Editing a minibinder against a Sulfoacidibacillus transcriptional repressor

The target is a transcriptional repressor from Sulfoacidibacillus, possibly a single domain of it.

Target sequence: MDHWDAMEVLKDVNLRATPQRIAVLNVLKMLGQAHPTAEEIYVALKQEFPAISFATVYNTLKSFLDAGLLHELRFGDKASRYDLNTQAHHHLLCEVCGDLIDIYLPEVDVAQVLREHEFAMSGYHVEIRGVCKTCREHTLHKADTHL

Starting binder sequence: RRRRVRAYALRFPKRDGSYYYPLMFADEDDEVIAMRTYDDEGAFLRAYDAVITRWAGLDGLISADEIDALFDEVARQ

Folding the sequences together gives this model.
């Protein structure tokens, strides 16, 4: 679907279509690949919505998480990042700069482990940690200068 | 049907330095009853002016259907 309709998105999950909720969804749509933090969303909104509070933004994001519109990405002590794409997908995390890259992997075969523990899986998420190209070039450049 | 509405005419920056423009009309209960989002400021301003002009002519009362019809009319221009 090429057209985005924030009112239909909210209706589909039985949330009232308030101006604040629509504004947050539109910012999430326009910032999507940047995986914004709540503060980044708030700053973007504040310029055109001066009465909006950070608490309103945060509570709106929580309601979207509860409704399944949003995925929360948590990486250590860093602020949570948010992703409108709720389709199951995975991430690369650069531990140097904090950049997140969306990836799609074949299903991981965990059947033996689940049987061994008699565990009923409802889902999983793969987070691959490492160093992105940009940060690796910086690191390799420093190593080259020492040699 | 017709009700008192509040207009939210917003302008948000994109990462490339351009803007997008949500135009929303919400009732007194803060429920959005009609909206459109624009990439073009001209189209945004024309839609805003069309609804505000009709709204003033209706003593501050307008319906979602009337707003949607104006959105569609302006889009054909």
């Amino acid at each position: 679907m090429d057209h985005w309709d924030a009112m239909e998105v909210l209706k589909d999950v039985n949330l009232r279509a308030t101006p604040q909720r629509i504004a947050v969804l539109n910012v999430l749509k326009m910032l999507g690949q940047a995986h914004p933090t709540a503060e980044e969303i708030y700053v973007a909104l504040k310029q055109e919505f001066p009465a909006i509070s950070f608490a309103t933004v945060y509570n709106t994001l929580k309601s979207f998480l509860d409704a399944g519109l949003l995925h929360e990405l948590r990486f250590g002590d860093k602020a949570s990042r948010y992703d409108l794409n709720t389709q199951a997908h995975h991430h690369l995390l650069c531990e140097v700069c904090g950049d997140l890259i969306d990836i799609y992997l074949p299903e991981v075969d965990v059947a033996q482990v689940l049987r061994e523990h008699e565990f009923a899986m409802s889902g999983y998420h793969v987070e691959i940690r490492g160093v992105c190209k940009t940060c690796r070039e910086h690191t390799l450049h420093k190593a080259d200068t020492h040699l | 049907r017709r009700r008192r509405v509040r207009a939210y005419a917003l302008r948000f920056p994109k990462r490339d330095g351009s803007y997008y423009y949500p135009l929303m009309f919400a009732d007194e209960d803060d429920e959005v009853i009609a909206m459109r989002t624009y990439d073009d400021e001209g189209a945004f301003l024309r839609a805003y002016d069309a609804v505000i002009t009709r709204w003033a002519g209706l003593d501050g009362l307008i319906s979602a259907d009337e707003i949607d019809a104006l959105f569609d009319e302006v889009a054909r221009q």

Every structure and binding outcome described here comes from computational prediction, not measurement.

Round 1 tries Y8T+F12R. Binder Y8, in the first strand, rests on target P19 and F49, while F12, in the second, lies against target V27, L45 and E48. The variant scores far below the starting design in silico and has no reliable pose. Both edits remove aromatic rings from largely nonpolar surfaces, so either could be responsible.

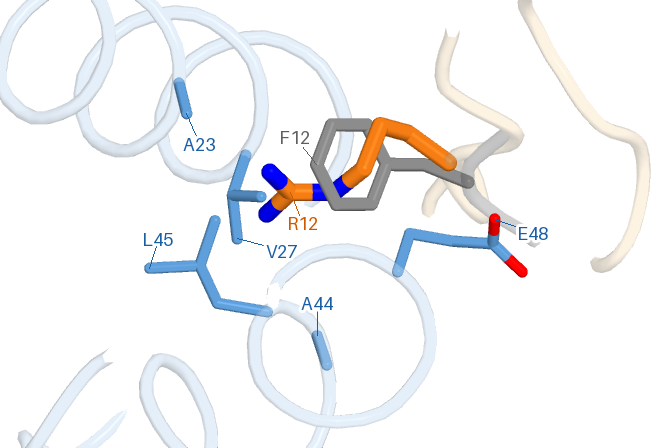
F12R, overlaid on the earlier pose near target V27, L45 and E48, with the old side chain gray, the new one orange and target residues blue. Each close-up shows one of several predicted models, with close polar atoms joined by dashes; only those that persist from model to model count as bonds in the text.

Round 2 makes F12D alone, replacing the ring that covers target V27, L45 and E48. This is predicted to impair binding severely, and the binder's placement becomes uncertain. Aspartate is probably too short and polar to cover the valine and leucine, and it brings a negative charge toward E48.

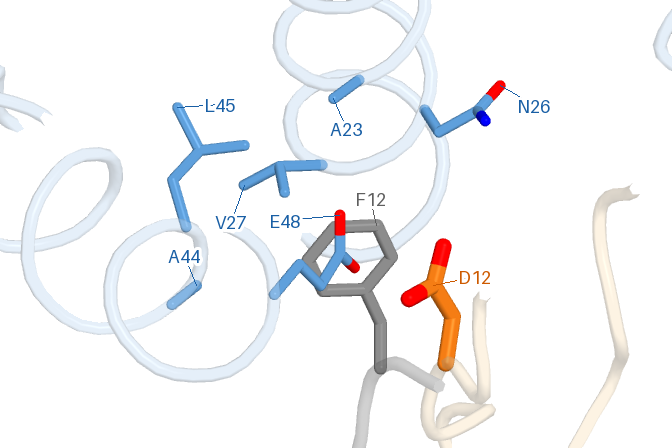
F12D with target A23, V27, L45 and E48.

Round 3 tests A26R+D30Y. Binder A26, in the third strand, and D30, in the following loop, both touch target P19. The pair underperforms badly in silico, with no dependable pose. Two larger side chains may crowd the proline, though their effects cannot be separated.

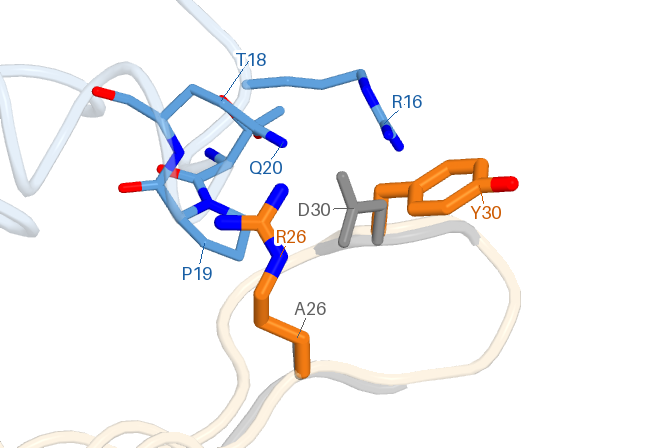
D30Y and A26R, overlaid on the earlier pose near target R16, T18 and P19.

Round 4 is K14R, at a second-strand position that leans on target M30. Predicted binding is essentially unchanged, and the edit is not kept. The arginine makes no lasting target contact, which suggests that the lysine's contact with M30 contributes little.

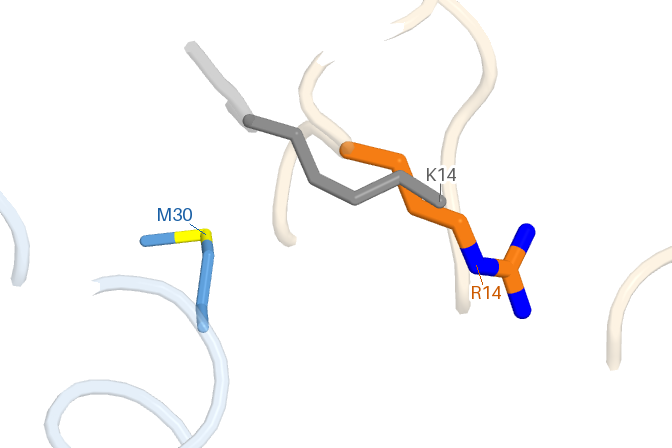
K14R beside target M30.

Round 5 combines L10K+M24L. Binder loop residue L10 touches target E48 and F49, and third-strand M24 sits on target P19 and I22. The result is a much poorer predicted binder that cannot be placed with confidence. Lysine could pair with E48 in principle, but may cover F49 poorly. Branched leucine may also fit less well than flexible methionine.

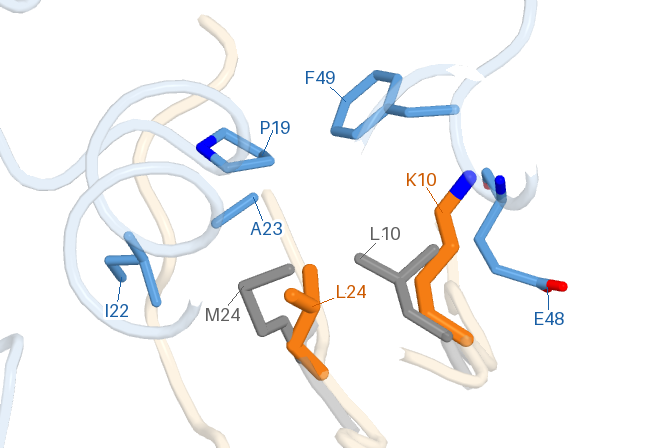
L10K and M24L, overlaid on the earlier pose near target P19, I22, E48 and F49.

Round 6 tries K14R+I33V+M35H. Binder K14 touches target M30. In the fourth strand, I33 has no regular target contact and M35 lies against target M7 and I22. The variant scores below the starting design in silico, and its pose is unreliable. Since K14R was neutral alone, suspicion falls on the other edits, perhaps on the polar histidine facing nonpolar neighbors.

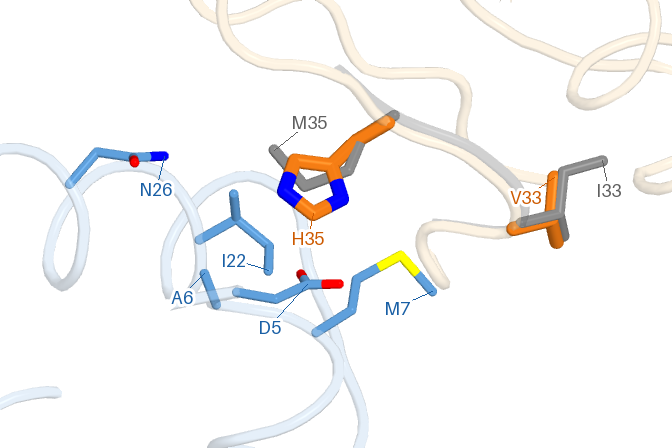
M35H and I33V with target M7, I22 and N26.

Round 7 brings together F12W+M24D+D29A. Binder F12 covers target V27, L45 and E48, M24 meets target P19 and I22, and the backbone of loop residue D29 hydrogen-bonds to target R16. The set is predicted to impair binding heavily and yields no trustworthy pose. A charge against P19 and I22 is a plausible cause, so tryptophan cannot be judged on its own.

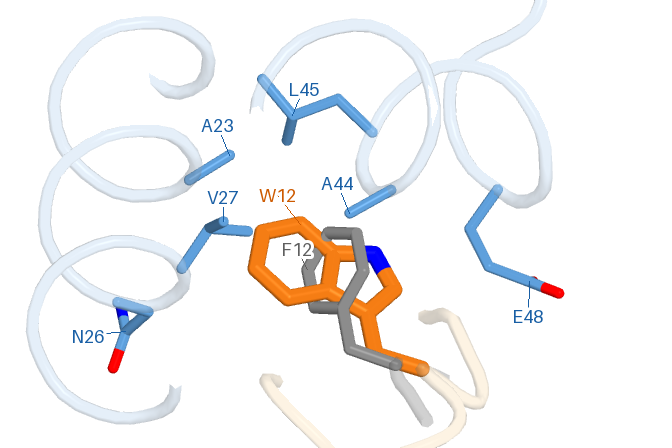
F12W, overlaid on the earlier pose near target V27, L45 and E48.

Round 8 tests R11L+F12H+M35W. Binder R11 forms a salt bridge with target E48, next to F12 on target V27 and L45, while M35 contacts target M7 and I22. In silico the variant falls far below the starting design, with no settled placement. The lost charge pair, the more polar ring at position 12 and the bulky tryptophan could each contribute.

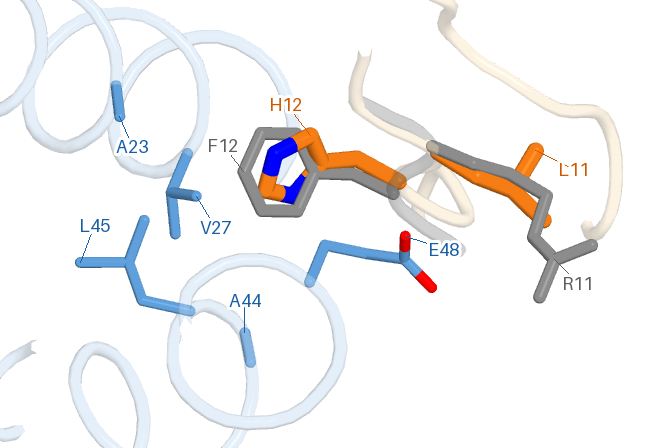
F12H and R11L, overlaid on the earlier pose near target V27, L45 and E48.

Round 9 makes A26F, enlarging the binder alanine that touches target P19. This single edit gives a far poorer predicted binder with an uncertain pose. Rings often stack well on proline, but there is probably no room for one here. Crowding would also fit the arginine tried in round 3.

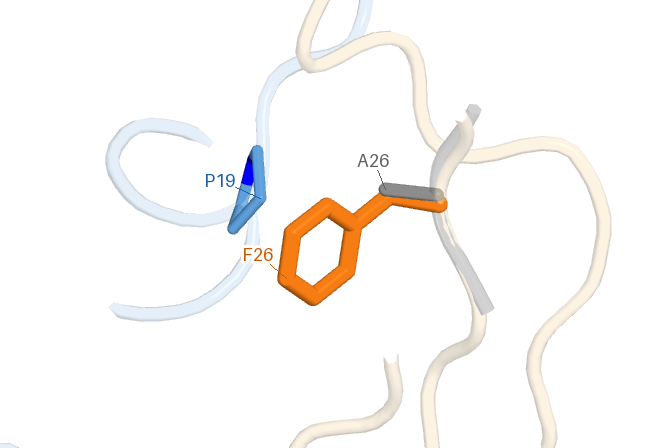
A26F beside target P19.

Round 10 is R1G+Y8I. Binder R1, at the chain's start, has no consistent target contact, and Y8 spans target P19 and F49. The variant scores about level with the starting design in silico and is set aside. Isoleucine keeps the P19 contact and gives up F49, suggesting that a nonpolar side chain here need not be aromatic.

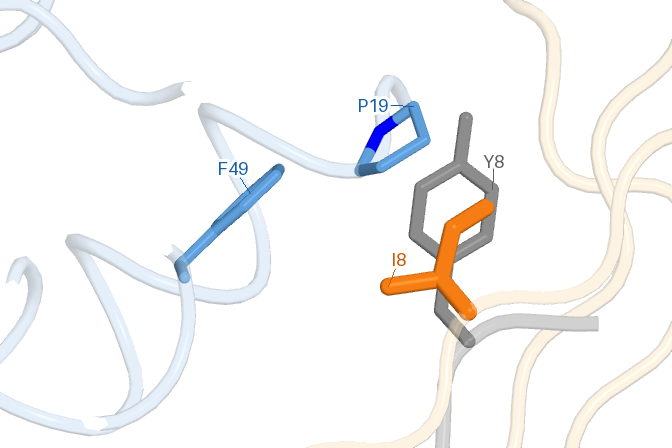
Y8I with target P19 and F49.

Round 11 tries Y8H+D30T, changing two binder residues that touch target P19, with Y8 also reaching target F49. The pair underperforms the starting design in silico and has no reliable pose. Histidine may be too polar for this spot, or threonine may disturb the binder loop.

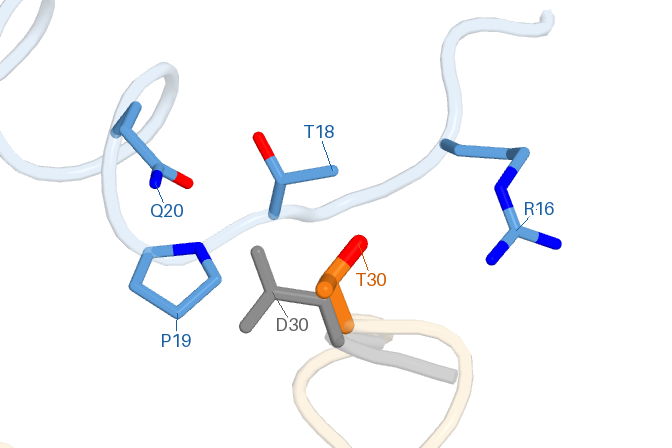
D30T with target R16, T18, P19 and Q20.

Round 12 makes M35Y, at the fourth-strand position facing target M7 and I22. The edit is predicted to improve binding, and this becomes the best design so far. Tyrosine retains both contacts, extends to target D5 and A6, and hydrogen-bonds to target N26. Its ring probably preserves the nonpolar packing while the hydroxyl reaches a polar partner, a combination that histidine and tryptophan may not reproduce.

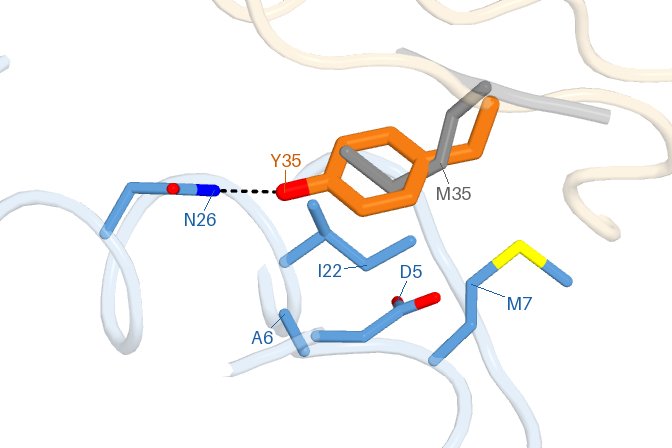
M35Y among target D5, A6, M7, I22 and N26.

Round 13 adds Y8I+K14R+T53S to that design. Binder Y8 touches target P19 and F49, K14 touches target M30, and helix residue T53 makes no steady contact. Predicted binding hardly moves, so none of these edits is carried forward. I8 again holds P19, and R14 only grazes target M1. Binder L10 picks up target A23 while F12 loses target E48. The result agrees with the tolerance seen earlier at positions 8 and 14.

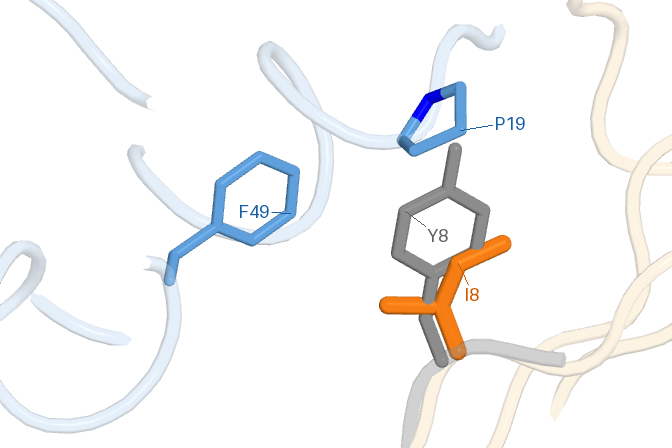
Y8I beside target P19 and F49.

Round 14 tests T37A+A56R. Binder T37, in the fourth strand, just brushes target N26, and A56, in the helix, has no regular target contact. The variant outperforms the best design so far in silico, and both edits are kept. Neither new residue makes a stable contact with the target, so the contacts do not explain the gain.

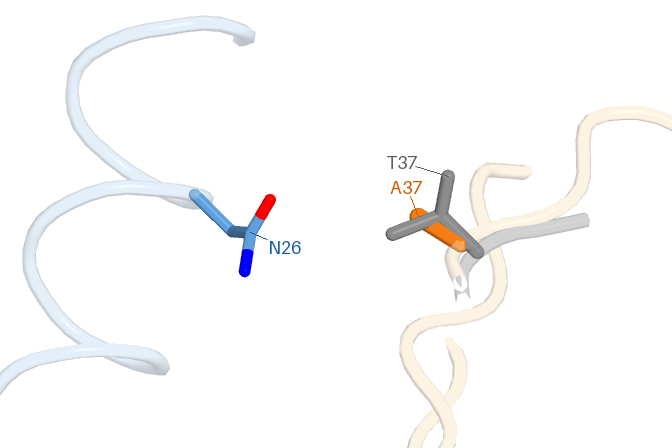
T37A near target N26.

Round 15 is Y8D, replacing the binder ring on target P19 and F49. It scores far below the best design so far in silico. Aspartate still touches F49 but loses P19, the reverse of isoleucine. Nonpolar cover for P19 therefore seems to matter most at this position, although the added charge may also hurt. That reading fits the threonine and histidine variants too.

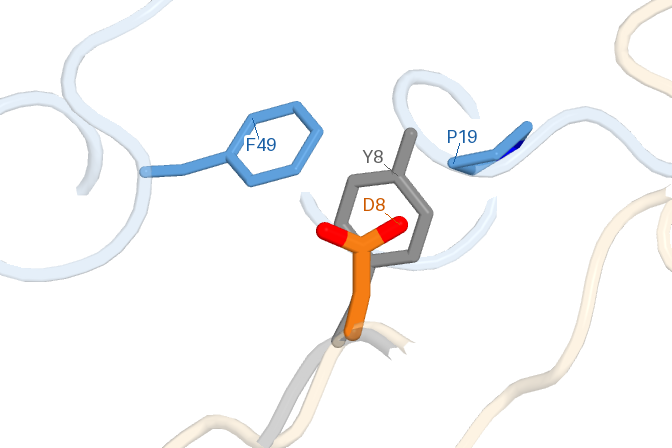
Y8D with target P19 and F49.

Round 16 combines L10E+P22F+F44I. Binder L10 touches target E48 and F49, third-strand P22 rests on target N26, and helix residue F44 has no lasting target contact. The outcome is a much poorer predicted binder without a credible pose. Glutamate may repel E48, phenylalanine may crowd N26, or shrinking F44 may unsettle the binder's own fold.

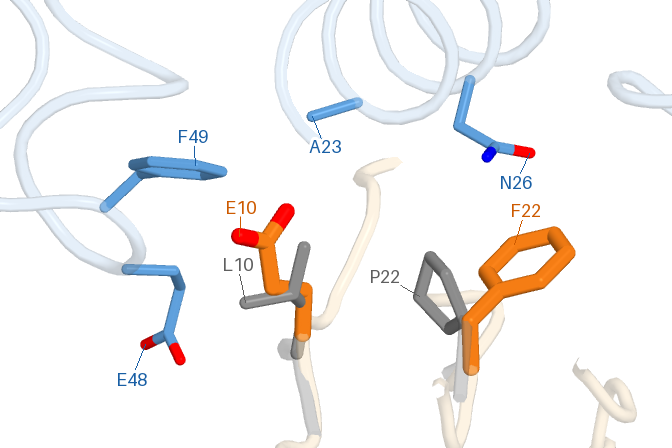
L10E and P22F, overlaid on the earlier pose near target A23, N26, E48 and F49.

Round 17 tries L10P+Y20F+P22L. Binder L10 touches target E48 and F49. In the third strand, Y20 now lies on target N26 and M30, and P22 on N26. Together the edits are predicted to improve binding, and all are kept. P10 retains leucine's contacts, F20 adds target V27, and L22 adds target A23. Binder F12 gains target A23 and A44 while leaving N26, and Y35 moves its hydrogen bond from N26 to target D5, on which it no longer packs. Broader nonpolar coverage of the target helix is a likely reason, perhaps helped by proline stiffening the loop, but no edit can be credited individually.

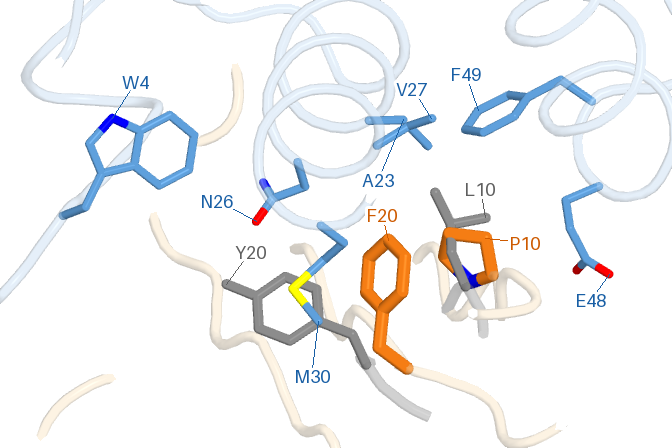
Y20F and L10P with target N26, V27, M30, E48 and F49.

The best design overall is the one from round 17, carrying L10P+Y20F+P22L+M35Y+T37A+A56R. It scores far above the starting design in silico, and its interface is predicted with confidence.

Final binder sequence: RRRRVRAYAPRFPKRDGSYFYLLMFADEDDEVIAYRAYDDEGAFLRAYDAVITRWRGLDGLISADEIDALFDEVARQ

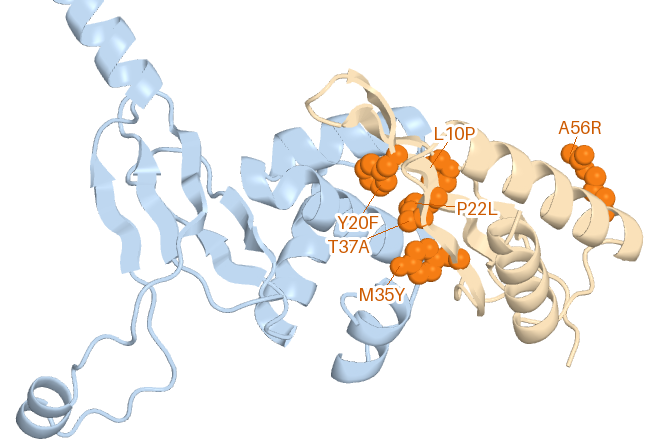
The whole final complex, with the target pale blue, the binder pale orange and side chains that differ from the start as orange spheres.

Against this target, the predictions favor a sheet that lays nonpolar side chains over the helix bearing target P19, I22, A23, V27 and M30. Binder position 12 does best as phenylalanine, reaching target A23, V27, A44 and L45, with F20 and L22 extending that surface. Target P19 is best met by tyrosine or isoleucine at binder position 8, methionine at 24 and a small residue at 26. Leucine or proline at binder position 10 covers target F49.

At the edges, the predictions favor tyrosine at binder position 35, which packs against target M7 and I22 and hydrogen-bonds to target D5 and the A6 backbone. The final model also has backbone hydrogen bonds from binder R11, D29 and V32 to target E48, R16 and A17, respectively. Binder position 14 accepts either lysine or arginine.

The clearest things to avoid, by these predictions, are aspartate at binder position 8 or 12 and a bulky residue at 26. Charges at 10 or 24 also look unfavorable, though they were tried only alongside other edits.